The site on this DUF3081 domain-containing protein poses a mixed chemical problem: aliphatic and aromatic side chains from helices, strands and loops lie among charged groups and exposed backbone. A binder, here a nanobody, has to cover the greasy surface without stranding the polar atoms away from water. Every structure and every verdict on binding below comes from computation, not measurement.

Target sequence: MQRLFWSEHVMKNELDVKQGLTVFNQVLSKGELQEGKYQWQGLTAWHDIDGYTCYLQHNQVLVTLMFHGKYATDYPNDDAWHQFMKKIKLVAQETSV

Starting nanobody, numbered sequentially along the chain rather than by an antibody scheme: QVQLVESGGGLVQPGGSLRLSCAASGFNIIFYIMYWVRQAPGKGPEWLSHMGFDPNLKKYTDSVKGRFTISRDNAKNTLYLQMNSLKPDDTAVYYCVAESWLEEGEYYWGQGTQVTVSS

Backbone model:
């Protein structure tokens, strides 16, 4: 079930936006650019032309990060979302050099 | 607790170079749009450059494009401005400014560092 209509108000509390932005930055800095999208550790990251709307994808889960801490999610089921959240947390804890 | 501290200003001859640093404490600059702003004597503030949390997207005003380079080191929580080919017209107090990407209306300003370009 797609949760776009349901999730914009509710999902803001479920995603740690700072953690999402941290992971987004890591994918951009460590990943390989392929056709306008960065790929790293099973994560895909890209942004709009001005850099204000940022996209982070893992498998069938898409998160859209918007200026001023807003976000939207699109995922097929709660298991996919749970795995995404575990992946984001793990990647955000990785030490940068 | 929250602080931006600029350094690296000073007296330099025309054609010279300086690198300004802005050390942030109490917050993480990756969640902020970071700006360099200067104010010359008798003038209003002038936006010079900024960068968001995408390190590959940097913007400059025309008067410094090609001479100044904005950069940051996230591990050191520090913003930089490399200033080359300095002119007397670059004489000003230079400020580091942080605008929250997450929360509208949240800004922090540094104390400023003086740059003087003179023979």
């Amino acid at each position: 079930m797609q949760r776009l209509f349901w999730s914009e108000h509710v999902m803001k509390n479920e995603l740690d936006v700072k953690q999402g932005l941290t992971v987004f930055n890591q994918v951009l800095s460590k990943g390989e650019l392929q056709e306008g999208k960065y790929q790293w550790q099973g994560l895909t990251a890209w942004h709009d032309i001005d850099g204000y709307t940022c996209y982070l994808q893992h498998n069938q889960v898409l998160v859209t990060l918007m200026f001023h801490g807003k976000y939207a999610t699109d995922y097929p089921n709660d298991d996919a979302w749970h795995q995404f959240m575990k992946k984001i947390k793990l990647v955000a804890q990785e030490t940068s050099v | 607790q929250v602080q931006l501290v600029e350094s690296g200003g000073g007296l330099v001859q025309p054609g010279g170079s300086l690198r300004l640093s802005c050390a942030a404490s109490g917050f993480n600059i990756i969640f902020y749009i970071m700006y360099w702003v200067r104010q010359a004597p008798g003038k209003g503030p002038e936006w010079l450059s900024h960068m968001g949390f995408d390190p590959n997207l940097k913007k400059y005003t025309d008067s410094v494009k090609g001479r100044f380079t904005i950069s940051r080191d996230n591990a050191k929580n520090t913003l930089y401005l490399q200033m080359n080919s300095l002119k007397p017209d670059d004489t000003a107090v230079y400020y580091c400014v942080a605008e929250s990407w997450l929360e509208e209306g949240e800004y922090y300003w540094g104390q400023g560092t003086q740059v003087t370009v003179s023979s």

In the starting model, the binder's CDR1 sets I30 against target T22, F31 against K18 and L21, and I33 against Y52 and F67. CDR2 meets the target through its F53, D54 and L57, and CDR3 through its W101, L102 and E104. Each step modifies the running best, and its changes carry forward only if they improve the prediction.

Step 1, F31→P/F53→H, is predicted to diminish binding. Binder F31 lies on target K18 and L21, and binder F53 on target L21, F24 and C54. The variant cannot be placed reliably, so the cause is a guess: proline constrains the backbone, histidine is more polar, and both may leave target L21 less well covered.

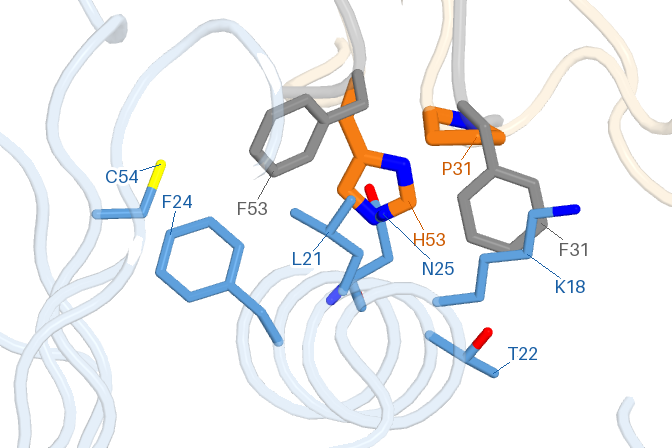
F31→P/F53→H near target K18, L21, F24 and C54, overlaid on the earlier pose, with old side chains gray, new ones orange and target residues blue. Dashes in these pictures mark polar contacts in a single prediction; a bond that most other predictions lack is treated as absent in the text.

Step 2 makes the changes F31→V/E103→P, which are predicted to diminish binding. No dependable pose emerges. Valine may fall short of target K18 and L21, which the phenyl ring reaches. Binder E103 only grazes target H68, but proline there could distort CDR3.

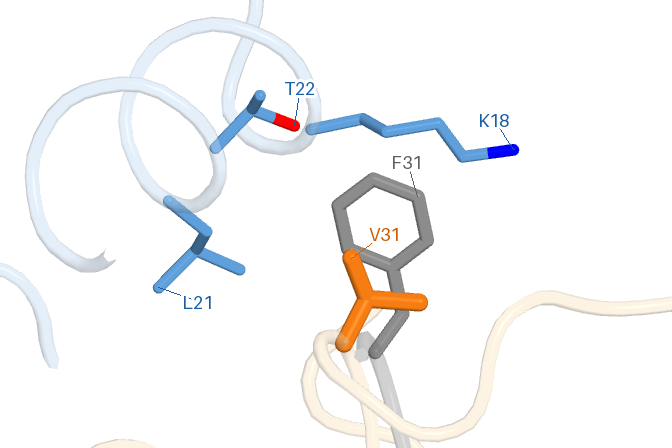
F31→V beside target K18, L21 and T22.

In step 3, F31→D/F53→W is predicted to diminish binding. Both original rings rest on target L21. Aspartate would bring a charge to that nonpolar surface, while tryptophan might crowd target F24 and C54, though the new complex is too uncertain to show either effect.

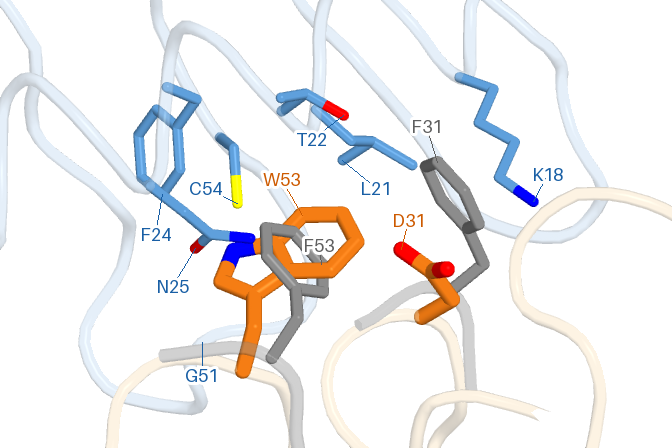
F31→D/F53→W with target K18, L21, F24 and C54.

Step 4, W101→S/E104→L, is predicted to diminish binding. Binder W101 spreads over target L21, L65, M66 and F67, and its backbone hydrogen-bonds to that of target H68, which binder E104 also touches. The variant's placement is unresolved. Serine could hardly replace so much packing, but the leucine may share the blame.

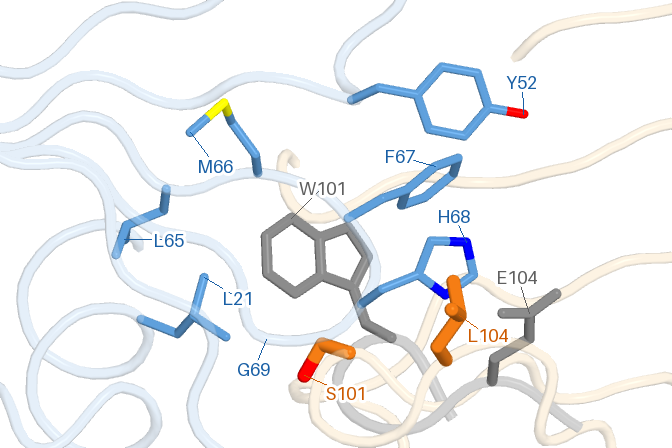
W101→S/E104→L among target L21, L65, M66, F67 and H68.

With G52→M/D54→L, step 5 is predicted to boost binding greatly. Binder G52 has no steady contact, whereas methionine reaches target G51 and Y52. Binder L54 gives up the aspartate's hydrogen bond to target H47 but still lies against H47 and L28, adding target F24 and G51. Binder W101 also gains a hydrogen bond to the backbone of target G51. Wider nonpolar coverage seems to outweigh the lost polar bond, although neither change can be credited alone. Both enter the running best.

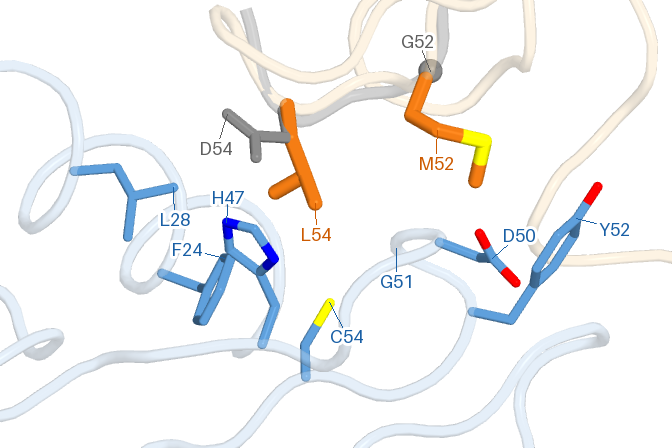
G52→M/D54→L with target F24, L28, H47, G51 and Y52.

Step 6, I30→T, is predicted to boost binding and is carried forward. By now binder I30 only brushes target N25, and threonine does the same. Elsewhere, binder F53 picks up target N25 and binder L102 picks up target V17, while binder L54 loses target L28. A small polar residue may suit this rim position, but its own contacts do not explain the gain.

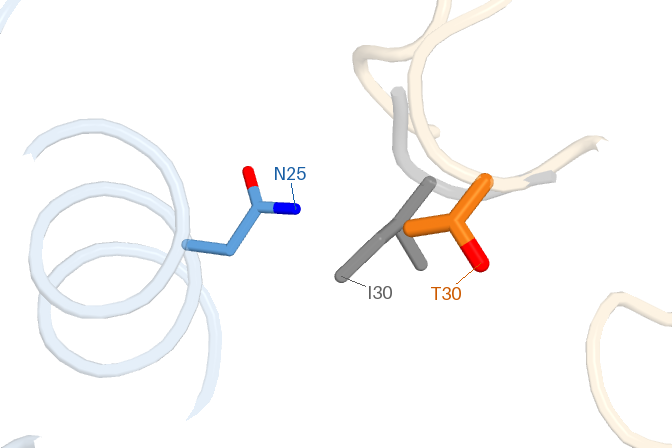
I30→T next to target N25.

The change in step 7, S100→T, is predicted to diminish binding. Either residue makes only glancing contact with target F67 and H68, so the interface offers no clear reason. Threonine's branch close to the backbone might disturb the loop that presents binder W101.

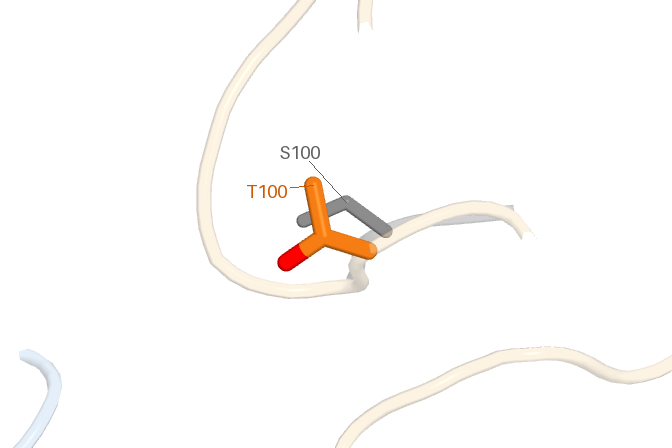
S100→T, with no target residue near enough to be drawn.

Step 8 introduces F31→L/L57→I and is predicted to diminish binding sharply. Binder L31 keeps target K18 but loses target L21, while binder I57 retains the leucine's contacts with target H47 and D50. That points to the missing phenyl ring, without isolating it: a side chain can remain hydrophobic and still lack the necessary reach.

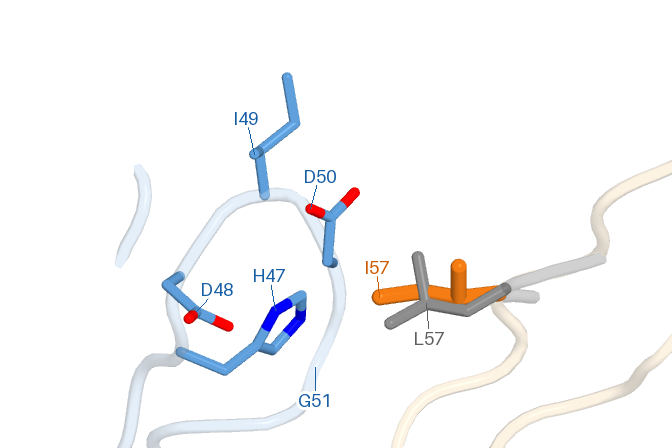
L57→I alongside target H47, I49, D50 and G51.

In step 9, L57→V/E104→P is predicted to leave binding about the same, so the running best stands. Binder V57 keeps target D50 and lets go of H47, while binder L54 gains target G51. Proline rests on target H68 as glutamate does, suggesting that this contact does not depend on a negative charge.

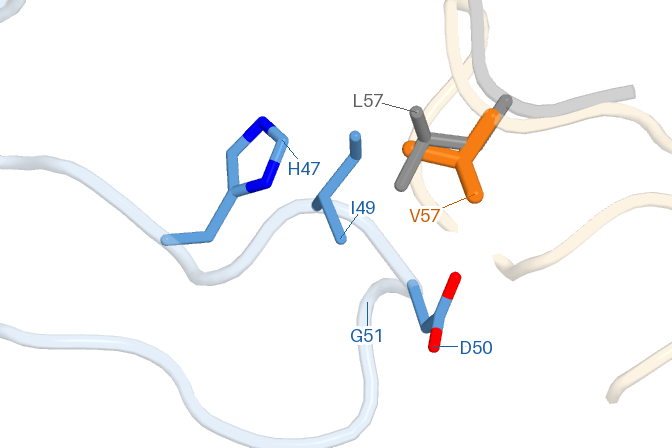
L57→V near target H47, I49, D50 and G51.

Step 10, T30→Y/S100→L, is predicted to diminish binding severely. Binder T30 skims target N25, and binder S100 skims target F67 and H68. The larger replacements yield no trustworthy pose. Light contact need not mean spare room, and either change might crowd the interface or reshape its own loop.

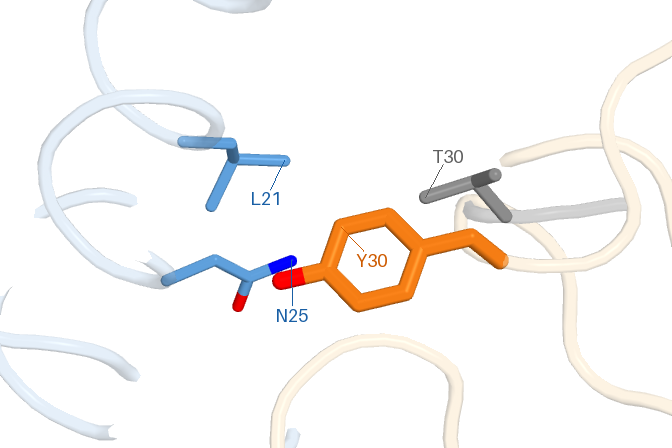
T30→Y by target L21 and N25, overlaid on the earlier pose.

For step 11, F31→I/L54→H is predicted to diminish binding greatly. The original binder F31 covers target K18 and L21, and binder L54 sits against target F24 and H47. The new contacts are uncertain, but isoleucine lacks the ring's reach, and histidine would put polar atoms on a patch that appears to prefer hydrocarbon.

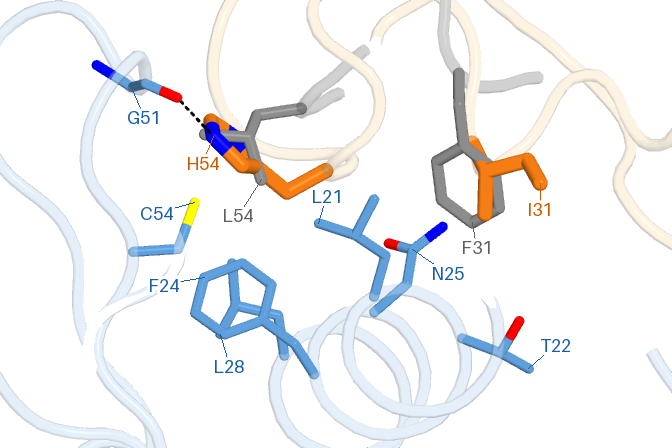
F31→I/L54→H with target L21, F24, L28 and G51.

Step 12 brings F31→N/W101→L, a pair predicted to diminish binding steeply. Both binder aromatics converge on target L21, and W101 also lies on target Y52 and the stretch from L65 to F67. The variant finds no convincing placement. Smaller side chains would plausibly uncover this surface, and leucine has no counterpart to the indole's hydrogen-bond donor.

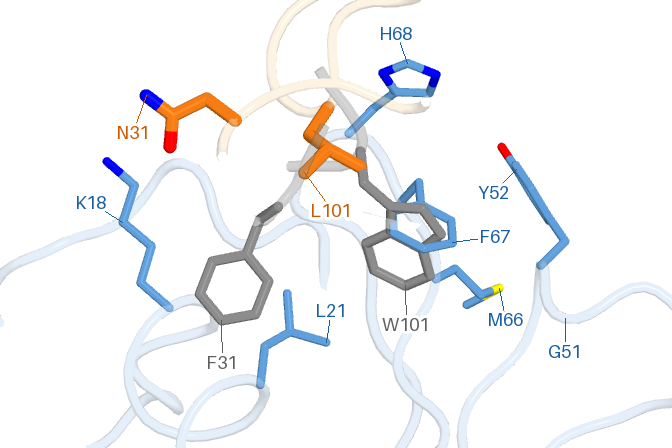
F31→N/W101→L amid target K18, L21, G51, Y52 and F67.

In step 13, F53→V/E103→K is predicted to boost binding. Binder V53 keeps target L21, gives up the ring's packing on target F24, N25 and C54, and hydrogen-bonds to N25 through its backbone. Binder L54 now reaches target G51 and C54, and binder P55 meets target N25, although binder L57 loses its packing on target H47 and binder L102 on target L21. The smaller residue may let CDR2 settle more favorably. Binder K103, like the glutamate, hardly meets target H68, but the charge reversal could still contribute. Both changes join the running best.

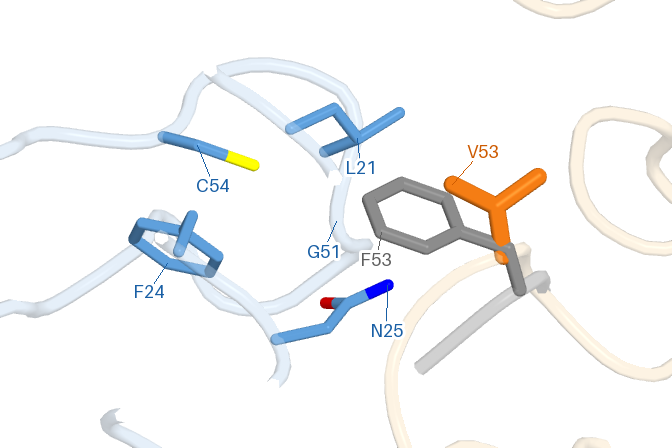
F53→V with target L21, F24, N25 and C54.

Step 14, M52→W/E99→A, is predicted to diminish binding heavily. Flexible binder M52 fits against target G51 and Y52, where a rigid indole may not. Binder E99 is at the fringe of target F67 and H68 but could help shape CDR3. Without a reliable model of the variant, both explanations remain open.

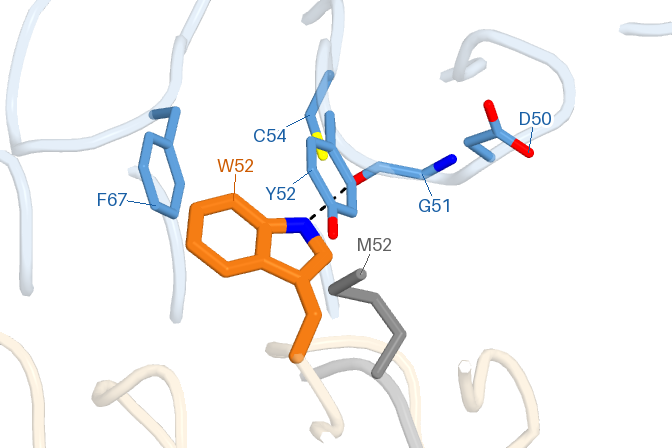
M52→W beside target D50, G51, Y52 and F67.

The changes of step 15, S100→R/W101→V, are predicted to diminish binding sharply. Besides its broad packing, binder W101 now hydrogen-bonds to the target backbone at G51, H68 and G69. Valine probably cannot fill that space, and arginine adds bulk and charge where serine scarcely touches the target. How the variant would sit is unclear.

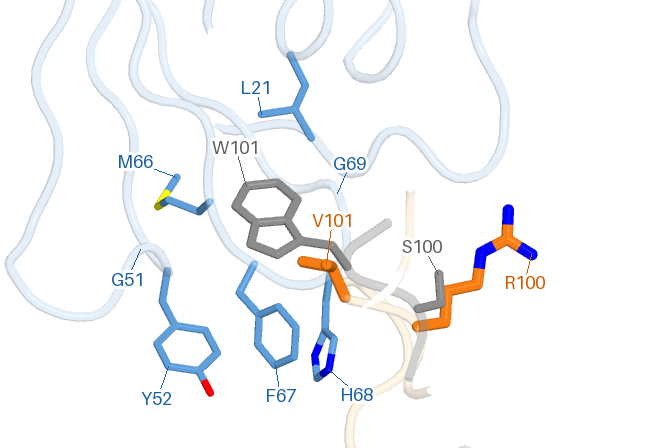
S100→R/W101→V near target L21, Y52, F67 and H68, overlaid on the earlier pose.

Step 16 makes the changes P55→F/L102→F and is predicted to diminish binding greatly. Binder P55 touches target N25 and L28, whereas F55 spreads across target F24, L28, H47, G51 and C54. Binder F102 keeps target K18 and trades V17 for L21, but loses the backbone hydrogen bond to target G69. Binder L54 gains target N25, yet binder F31 slips off target K18, and binder V53 loses both target L21 and its bond to N25. The new rings seem to win their contacts at the expense of the surrounding fit.

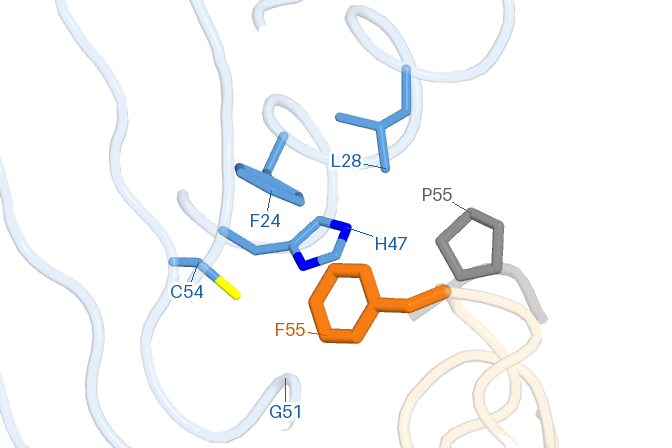
P55→F among target F24, L28, H47, G51 and C54, with the old binder overlaid on the new pose.

In step 17, M52→Y/W101→Y is predicted to diminish binding severely. The complex is poorly defined. At binder position 101, tyrosine is aromatic but may not match the indole's span from target L21 to F67, or preserve the bond to target G51. At binder position 52, it may be too rigid to lie on target G51 and Y52 as methionine does.

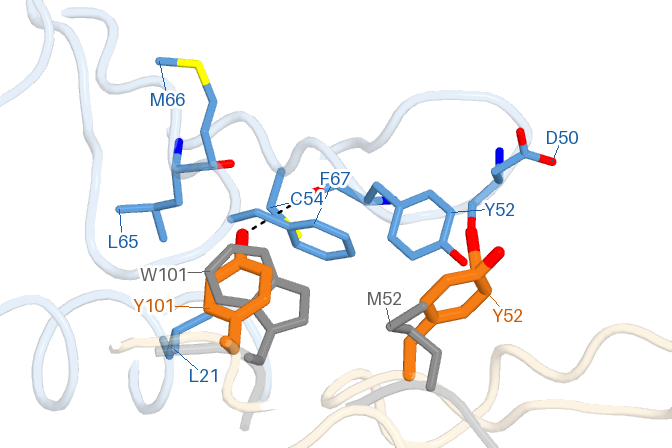
M52→Y/W101→Y with target L21, Y52, L65, M66 and F67.

Step 18, Y35→R/V53→I, is predicted to diminish binding. Binder I53 still touches target L21 but lacks valine's backbone hydrogen bond to target N25. Binder P55 comes away from target N25 and L28, though binder L102 regains target L21. The extra carbon may nudge CDR2 out of place. Neither residue at binder position 35 holds a steady target contact, but arginine could act indirectly.

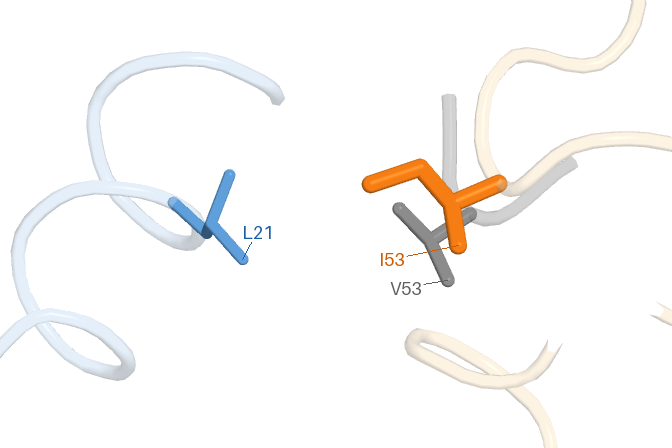
V53→I next to target L21.

With L57→A/L102→F, step 19 is predicted to diminish binding steeply. Binder L57 only skirts target H47 and the loop from I49 to G51, whereas binder L102 rests on target V17 and K18 and pairs its backbone with target G69. No credible pose results. The phenylalanine is a reasonable suspect, since it also appears in step 16, but it is never tested alone.

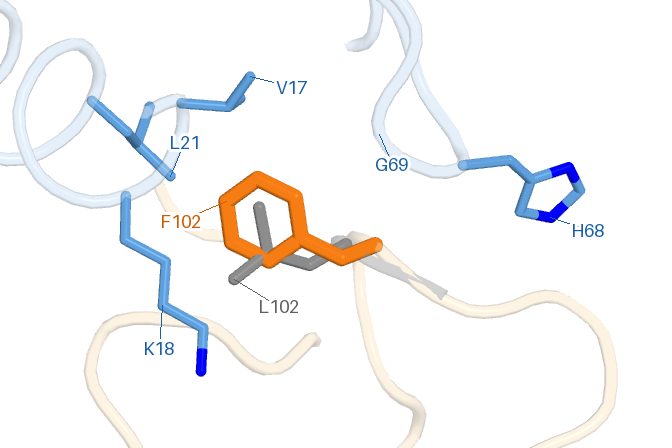
L102→F near target V17, K18, L21, H68 and G69.

The overall best is the design from step 13, carrying I30→T/G52→M/F53→V/D54→L/E103→K. Together these changes are predicted to boost binding greatly over the start, and the interface is modelled with confidence.

Final sequence: QVQLVESGGGLVQPGGSLRLSCAASGFNITFYIMYWVRQAPGKGPEWLSHMMVLPNLKKYTDSVKGRFTISRDNAKNTLYLQMNSLKPDDTAVYYCVAESWLKEGEYYWGQGTQVTVSS

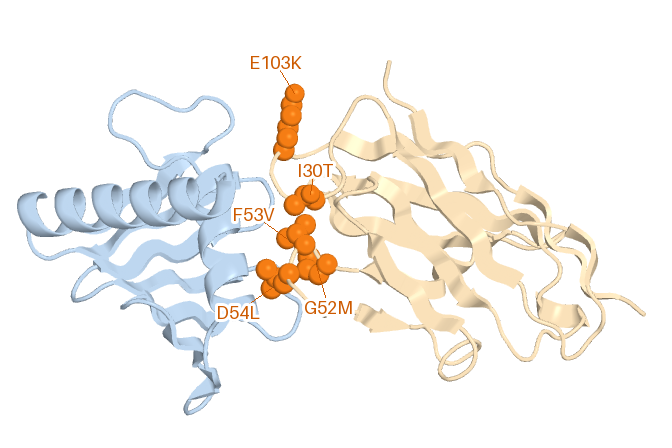
The whole final complex, with the target pale blue, the binder pale orange and the side chains that differ from the start as orange spheres.

The predictions favor a binder that surrounds target L21 with nonpolar side chains and secures its loops with hydrogen bonds involving the backbone. Binder W101 covers target L21, Y52 and L65 to F67 while bonding to G51, H68 and G69, and binder F31 bridges target K18 and L21. Every replacement of either fares worse, though always alongside another change. Binder L102 adds packing on target V17 and K18, and the unvaried binder I33 on target Y52 and F67.

In CDR2, the favored side chains are nonpolar and moderate in size: flexible M52 on target G51 and Y52, compact V53 on target L21 with its backbone bonded to N25, L54 on target F24, H47, G51 and C54, and P55 on target N25 and L28. Binder K59 forms a salt bridge with target D50, although its worth is untested. At the binder's rim, the predictions prefer threonine to isoleucine at 30 and serine to threonine at 100, and they tolerate valine at 57 together with proline at 104. They argue against shrinking the binder's aromatics at 31 and 101, placing polar residues at 54, or adding bulky rings at 52, 55 and 102.